Scientist: The target is a ubiquitin fusion degradation protein from Camellia sinensis, possibly just one domain: MDNHDSYEQHYFCHHTDMPNLDNGDKIIMPLSSLDRLTSLKIDYPMLLETLNPKTGRVSHCGVLEFTAEEGNIYTPRWMMKNMGLEEGDVVLIKSASLPKGTYIKLQPHKKEFVELSNPKALLEAKLRNFSCLSTSDTIMLMHNNKKFYIDVVQTKPGFVISVIETDCEVDFAIPLDCTEPENQFDRRL

The starting binder is a nanobody: QVQLQESGGGLVQAGGSLRLSCAASGNIFSINPAGWYRQAPGKEREFVAGIPKSREIEYADSVKGRFTISRDNAKNTVYLQMNSLKPEDTAVYYCAVMLRFRDDVGPRGFYWGQGTQVTVSS

Here is the predicted structure of the unmutated complex.
């Protein structure tokens, strides 16, 4: 196989109770997928596009490990919800090339997140478990046994970026549970 | 349910111009980030131009000064004006939209169109 085409394969999608899977955006794939990705010369970091064929929704992810039973992948529960995927649904996985991000704008759902003592430092620590961020996604961060949901309002460059080993500038929009006019200012153009 | 349809591709000589259009089946471009990606044979899909909800339009470095993205909310259409085309611009061009979550639970996520071929001959 001397064509450098992208990887493409269907899998049955599952969630799991594995604690660290839900803390990021990485999936568990079978060993055969590592063999095939390597034969296609797709090197680390391995970034992937996920497509739900029923809805047409697309997202992006990384890979945590290659230990899934053949024909199956395991995904974070928050990603399945965003994608409209249920246990056992078919998902299409493709290789992806994403630029390193330079900027993200995030909108926490609740003001409690921005009232933490150092929300940027917390975000940086938690984003080490993420490979990608996509504009319009909602991500979940666990801190002190609380779930914090955060919308990705904007990324640069483009709508989907790699966050692996990158120094992104981070801005926070006004939290969703506030009645601030920031959204009105964003619409002035 | 979200349908994006690109048009305006074709064959053009180097130095020429094309205008791509992306029409949506619903009023989605007025409030959602939208843009264009392209994929040349044997290459990964890459970002070309985007209109975020804010005023800050973004272009890939390779197209700055030559391409202009715009939006017509009344026609629910996003455009890509491509000037000074080069053979390196040859690709399938894809419209993209990033739907946002709403309180009444609407569709969310990244959606692609089917693509339109642009071929620039030397």
């Amino acid at each position: 196989m001397d064509n450098h085409d992208s990887y493409e394969q269907h899998y049955f999608c599952h969630h799991t109770d594995m604690p660290n899977l839900d803390n990021g955006d990485k999936i568990i794939m079978p060993l055969s997928s590592l063999d095939r990705l390597t034969s296609l010369k797709i090197d680390y970091p391995m970034l992937l596009e996920t497509l739900n064929p029923k809805t047409g929704r697309v997202s992006h992810c990384g890979v945590l490990e290659f230990t899934a039973e053949e024909g199956n992948i395991y995904t974070p529960r928050w990603m399945m919800k965003n994608m409209g995927l249920e246990e056992g649904d078919v998902v299409l996985i493709k290789s992806a090339s994403l630029p390193k991000g330079t900027y993200i704008k995030l909108q926490p759902h609740k003001k409690e997140f921005v009232e933490l003592s150092n929300p940027k430092a917390l975000l940086e620590a938690k984003l080490r478990n993420f490979s990608c961020l996509s504009t319009s996604d909602t991500i979940m961060l666990m801190h002190n046994n609380k779930k914090f949901y955060i919308d990705v309002v904007q990324t640069k460059p483009g709508f989907v970026i790699s966050v692996i080993e990158t120094d992104c500038e981070v801005d926070f929009a006004i939290p969703l549970d506030c009645t601030e006019p920031e959204n009105q200012f964003d619409r002035r153009l | 349910q979200v349908q994006l349809q690109e048009s305006g591709g074709g064959l053009v000589q180097a130095g020429g111009s094309l205008r791509l259009s992306c029409a949506a089946s619903g009023n989605i471009f007025s409030i959602n980030p939208a843009g264009w990606y392209r994929q040349a044979p044997g290459k990964e899909r890459e970002f070309v131009a985007g209109i975020p909800k804010s005023r800050e339009i973004e272009y890939a470095d390779s197209v700055k000064g030559r391409f202009t993205i715009s939006r017509d909310n009344a026609k629910n259409t996003v455009y890509l004006q491509m000037n000074s085309l080069k053979p390196e611009d040859t690709a399938v061009y894809y419209c993209a939209v990033m739907l946002r979550f709403r309180d009444d639970v609407g569709p969310r996520g990244f959606y692609w169109g089917q693509g339109t071929q642009v071929t620039v001959s030397s």

Numbering each chain sequentially, without an antibody scheme, what does the site look like?

Colleague: The binder's CDR3 runs along the target's Gly56 to Val58 and reaches Thr135 to Thr138. Its other two CDRs and framework meet the target loop from Lys156 to Phe159. Structures and binding changes alike come from computer prediction, not from the lab.

Scientist: Does Gly35Ser+Arg108Tyr+Tyr111Phe make the nanobody a weaker binder?

Colleague: Yes, much weaker in the prediction, with no reliable pose. In the starting design, Arg108 hydrogen-bonds to the target's Thr138 and, through its backbone, Arg57. Tyr111 rests on the target's Gly56 and Arg57, and Gly35 grazes its Phe159. Lost charge at 108 or crowding at 35 could be responsible, but the substitutions can't be separated.

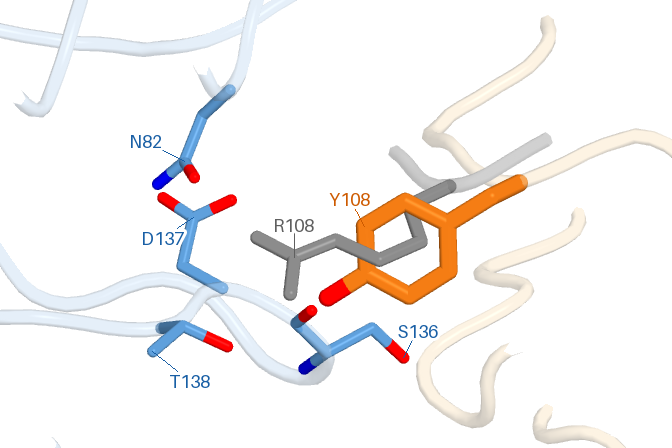
Arg108Tyr overlaid on the earlier pose near target Asn82, Ser136, Asp137 and Thr138, with the old side chain gray, the new one orange and target residues blue. Each close-up shows one of several predicted models, with close polar atoms joined by dashes; the text follows the consensus of the predictions, so the two can differ.

Scientist: Briefly: Lys53Gln+Phe110Asn+Tyr111Asp and binding?

Colleague: Predicted binding is severely impaired, and no convincing complex forms. Lys53 has no steady contact, but Phe110 packs against the target's Val58 and Val160 and pairs backbones with Val58. Replacing both it and Tyr111 with small polar residues plausibly removes too much packing surface.

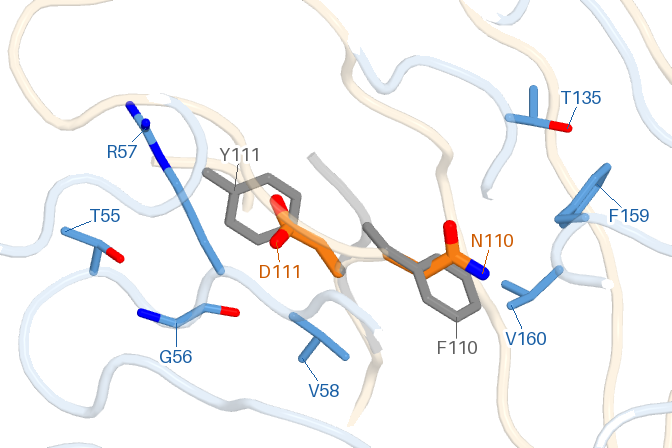
Phe110Asn and Tyr111Asp overlaid on the earlier pose, with target Gly56, Arg57, Val58 and Val160.

Scientist: Is Phe110Asp alone tolerated without loss of affinity?

Colleague: No, predicted affinity falls sharply, again without a dependable pose. This isolates position 110. Aspartate could in principle make the same backbone bonds, so the likely problem is trading a nonpolar ring for a charge beside two target valines.

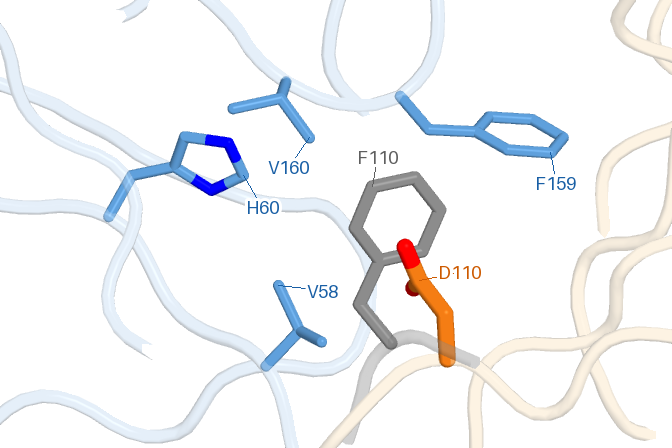
Phe110Asp with target Val58, His60, Phe159 and Val160.

Scientist: Does Pro52Leu+Pro107Ile+Arg108Lys weaken binding?

Colleague: No, the modelled binding is far stronger, and this becomes the working design. The prolines only brush the target, whereas Leu52 packs on its Gln154 and Ile107 on its Arg57. Lys108 keeps the arginine's hydrogen bonds, leans on target Ser136 and adds a salt bridge to Asp151. Longer nonpolar side chains and a better-placed charge may both help, but the pose also shifts, so no single substitution earns the credit.

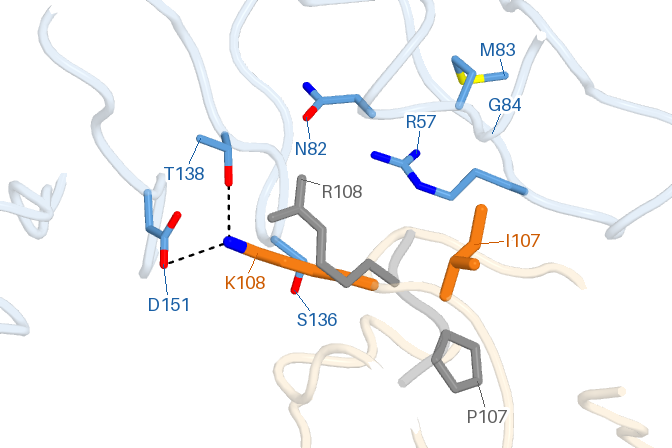
Arg108Lys and Pro107Ile with target Arg57, Ser136, Thr138 and Asp151.

Scientist: What does Glu58Ser+Phe101Tyr+Gly109Gln do to binding?

Colleague: It greatly impairs predicted binding, leaving no trustworthy pose. In the working design, Glu58 touches the target's Pro157 and hydrogen-bonds to the backbone of Gly158, which serine may be too short to reach. Phe101 lies against target Arg187, and Gly109 sits near Arg57 and Ser136, where glutamine might not fit. Any of them could matter.

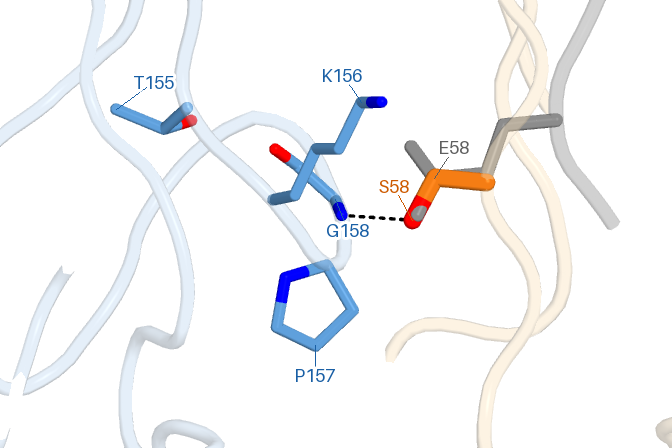
Glu58Ser with target Lys156, Pro157 and Gly158.

Scientist: Is affinity preserved with Asn27Asp+Ile107Lys+Tyr111Phe?

Colleague: No, the computed loss is large, despite some new contacts elsewhere. Position 27 stays off the interface, and Phe111 packs on the target's Gly56 and Arg57 as tyrosine does. The clearest difference is that Lys107 loses the isoleucine's contact with Arg57. Repulsion between positive charges is a reasonable guess, though untested alone.

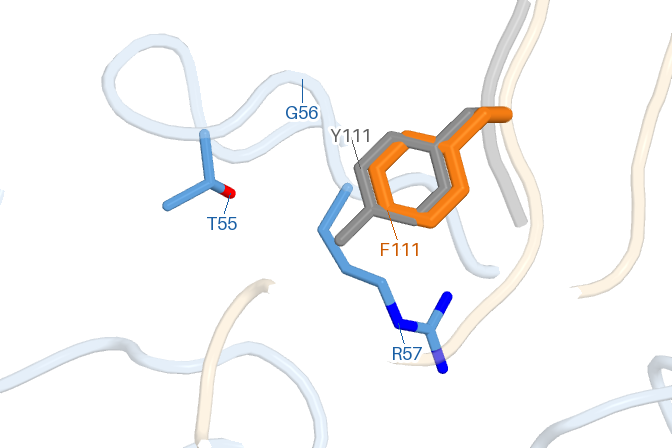
Tyr111Phe with target Thr55, Gly56 and Arg57.

Scientist: Does Glu56Tyr make it a weaker binder?

Colleague: Yes, far weaker by prediction. Glu56 forms a salt bridge with the target's Lys156 and a hydrogen bond with Gln154, while tyrosine makes no lasting contact. The pose shifts, and the binder's Tyr37 and Phe47 stop packing on target Phe159. The acid apparently helps hold this side of the interface in place.

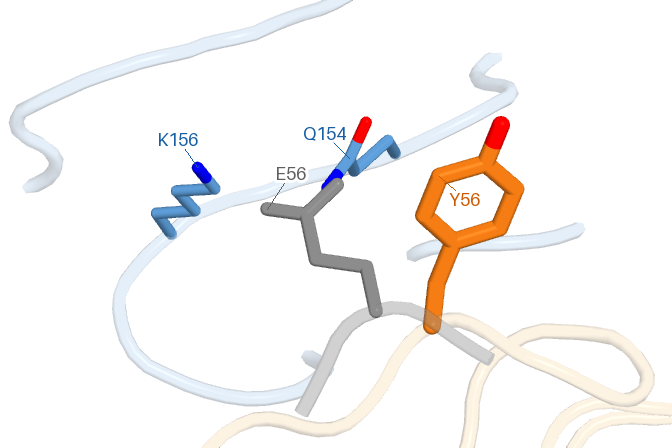
Glu56Tyr with target Gln154 and Lys156.

Scientist: Briefly: Ala34Met+Met98Ile and binding?

Colleague: Predicted binding improves, and both substitutions join the working design. Met34, like alanine, hardly reaches the target's Phe159. Ile98 packs on target Thr135 and Ser136, giving up methionine's Phe159 contact and backbone bond to Ser136. As the pose shifts, the binder's Ala96 and Phe110 take over Phe159 from Tyr37 and Phe47, and Phe110 also reaches target His60. With gains and losses mixed, the contacts don't clearly explain the improvement.

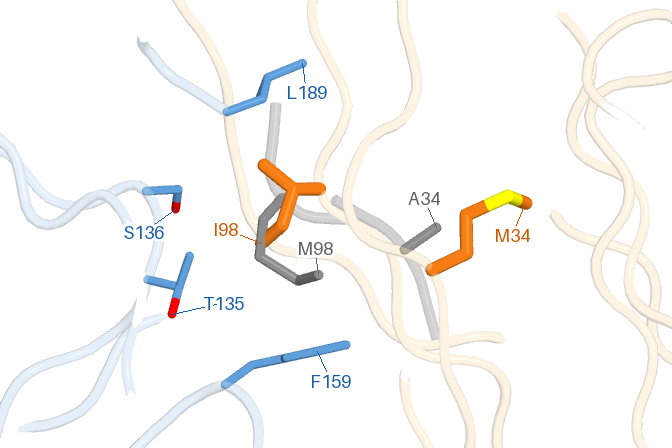
Met98Ile and Ala34Met with target Thr135, Ser136 and Phe159.

Scientist: Is Gly35Arg+Ala96Val+Gly109Asn tolerated?

Colleague: No, predicted affinity drops steeply, and no pose is credible. All three enlarge small residues near the target: Gly35 and Ala96 by its Phe159, and Gly109 by Arg57 and Ser136. Crowding is plausible, as is losing backbone shapes that glycine allows.

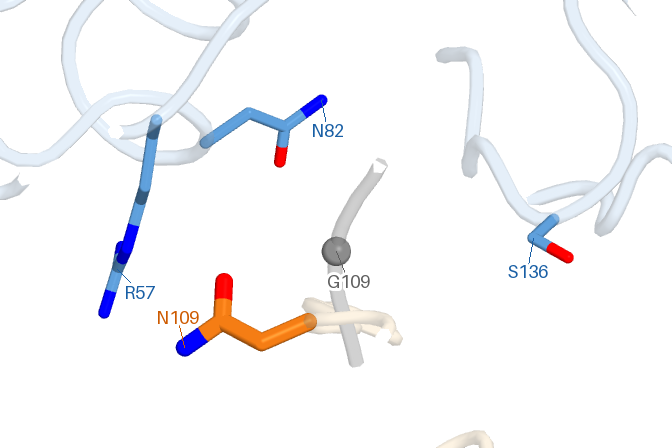
Gly109Asn with target Arg57, Asn82 and Ser136.

Scientist: Does Phe110Arg weaken the interaction?

Colleague: Yes, greatly, and the prediction finds no settled pose. The working design's Phe110 lies against the target's Val58, His60 and Phe159. With both aspartate and arginine failing on their own, this largely nonpolar patch seems to reject a charge of either sign.

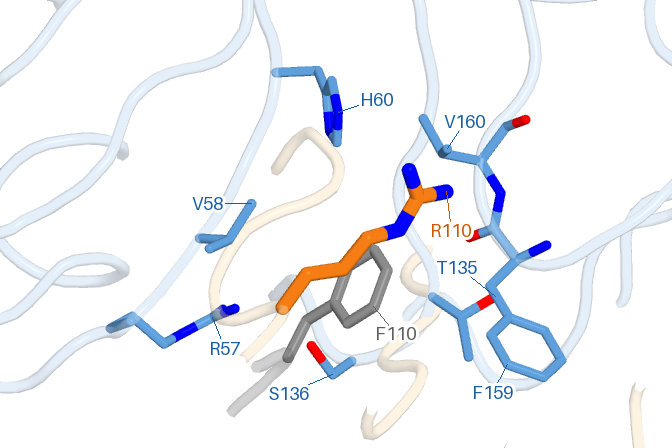
Phe110Arg overlaid on the earlier pose, with target Val58, His60, Phe159 and Val160.

Scientist: And the effect of Pro33Ala on binding?

Colleague: It improves the modelled binding and is carried forward. Alanine packs on the target's Phe159 just as proline does, but the pose shifts. The binder's Asn32 now hydrogen-bonds to target Ser136, and Glu58 packs on Lys156. Binder Glu44 loses some contacts, while Arg45 moves away from the like charge of target Lys94. Removing proline's backbone constraint may let CDR1 settle more comfortably.

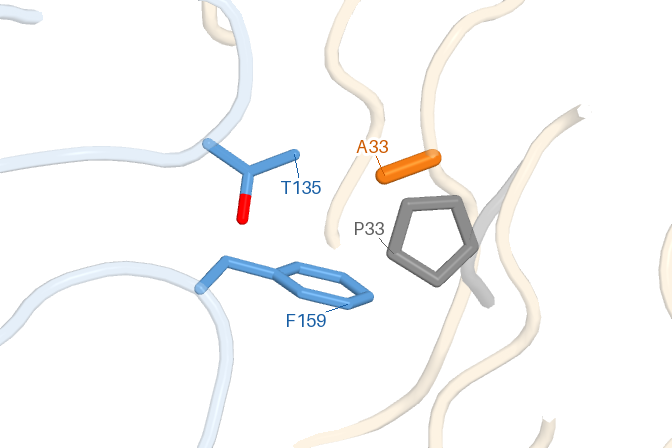
Pro33Ala with target Thr135 and Phe159.

Scientist: Is Gly35Thr+Ile51Asn tolerated without loss of affinity?

Colleague: No, much of the predicted affinity is lost, along with any reliable pose. Both original residues only skim the target's Phe159, so lost contacts explain little. Threonine may crowd that ring, or asparagine may disturb the nanobody's own packing, since this isoleucine typically points inward.

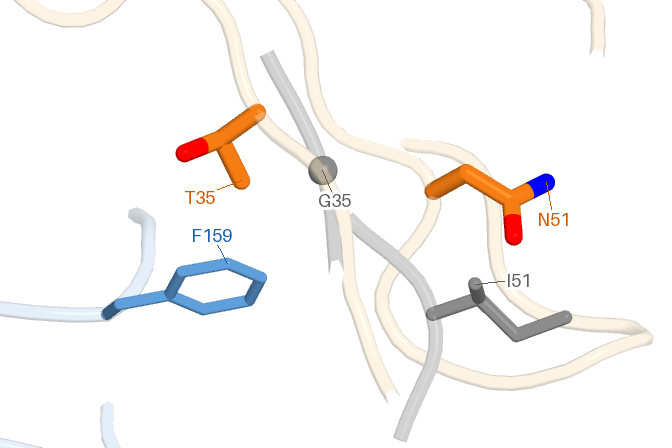
Gly35Thr and Ile51Asn with target Phe159.

Scientist: Is the nanobody a weaker binder with Gly106Ile+Phe110Pro+Tyr111Ile?

Colleague: Yes, it is expected to be much weaker. Ile106 gains packing on the target's Ser136, but Pro110, which has no backbone NH, loses the pairing with Val58 and keeps only Val160. Ile111 loses the tyrosine's packing on target Gly56 and Arg57 and its hydrogen bond to Arg57. The pose shifts, and binder Ile107 leaves its current partners, Lys81 and Asn82. CDR3 seems to lose its grip along the target strand.

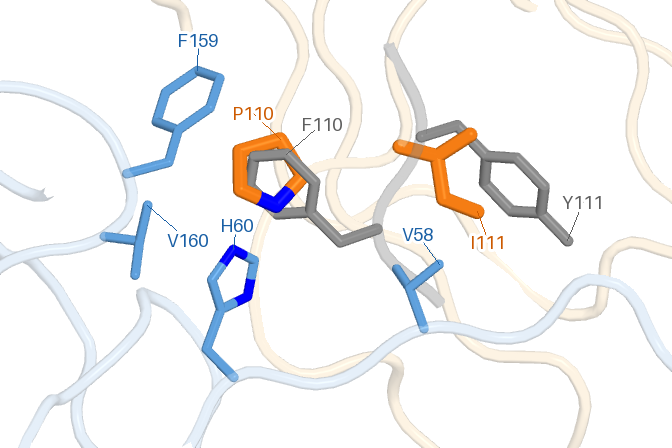
Phe110Pro and Tyr111Ile with target Val58, His60, Phe159 and Val160, the old binder overlaid on the new pose.

Scientist: Briefly: Gly35Ser+Glu56Arg+Phe110Tyr and binding?

Colleague: Badly impaired in the prediction, with no convincing pose. Serine adds bulk near the target's Phe159. Glu56 now only grazes target Gln154 and Lys156, but arginine would bring a like charge near that lysine. Tyr110 would add a hydroxyl near target Val58, His60 and Val160. With three suspects, this doesn't show that tyrosine itself is unsuitable.

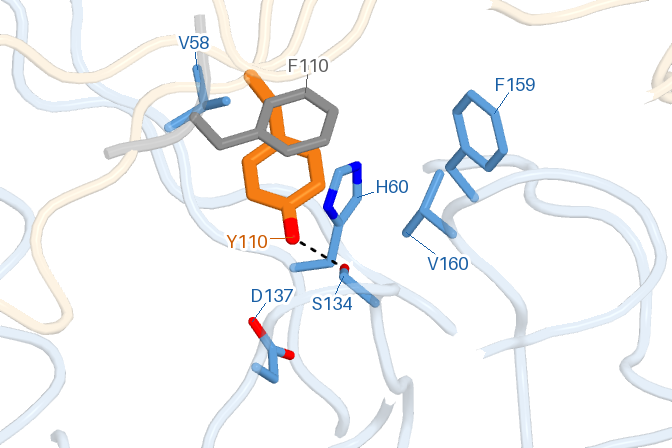
Phe110Tyr with target Val58, His60 and Val160.

Scientist: Does affinity hold up with Met34Thr+Ile107Ala+Phe110Leu?

Colleague: No, computed affinity falls a long way. Thr34 remains marginal to the interface. Ala107 loses the packing on target Lys81 and Asn82, and binder Lys108 loses its backbone bond to Asn82. Leu110 keeps both backbone pairing and packing with target Val58, but no longer covers His60 or Val160. Smaller nonpolar side chains probably leave too little surface in contact.

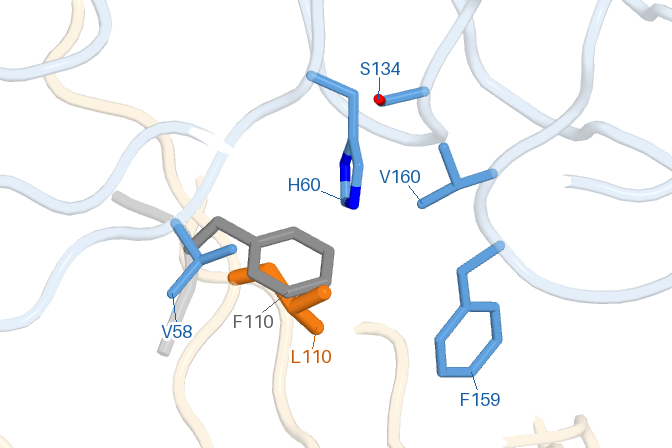
Phe110Leu with target Val58, His60 and Val160.

Scientist: Which design is best overall?

Colleague: The one carrying Pro33Ala+Ala34Met+Pro52Leu+Met98Ile+Pro107Ile+Arg108Lys, which has a confidently modelled interface and is predicted to bind far better than the start: QVQLQESGGGLVQAGGSLRLSCAASGNIFSINAMGWYRQAPGKEREFVAGILKSREIEYADSVKGRFTISRDNAKNTVYLQMNSLKPEDTAVYYCAVILRFRDDVGIKGFYWGQGTQVTVSS

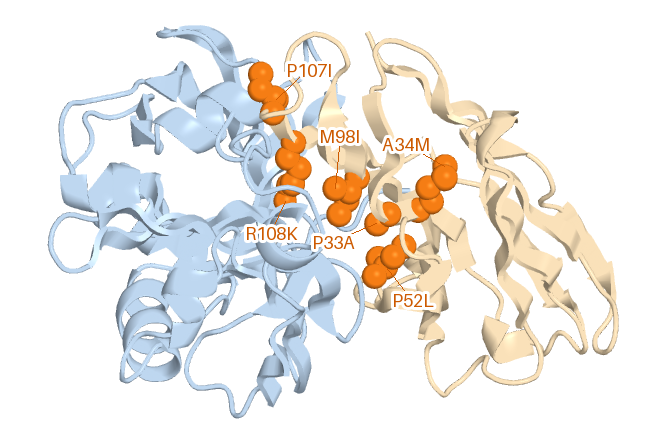
The final complex, with the target pale blue, the binder pale orange and side chains that differ from the start as orange spheres.

Scientist: So what does this target want from a binder?

Colleague: The predictions favor phenylalanine at binder position 110, covering the target's Val58, His60 and Val160 while pairing backbones with Val58, and an aromatic neighbor at 111 against Gly56 and Arg57. Around target Phe159, they favor alanine over proline at 33, with Ala96 and Ile98 supplying nonpolar packing. Glutamates at 56 and 58 suit the target's Gln154 to Gly158 stretch, though Glu56's contacts fade as the pose moves.

Leu52, Ile107 and Lys108 are favored as a set. In the final pose, Leu52 meets target Gln154, Ile107 meets Lys81 and Asn82, and Lys108 forms its salt bridge with Asp137.

The clearest things to avoid are a charge at 110 and tyrosine in place of Glu56. Enlarging Gly35 or Gly109, or shrinking the side chains at 107 and 110, also looks unfavorable, though that evidence comes from combined substitutions.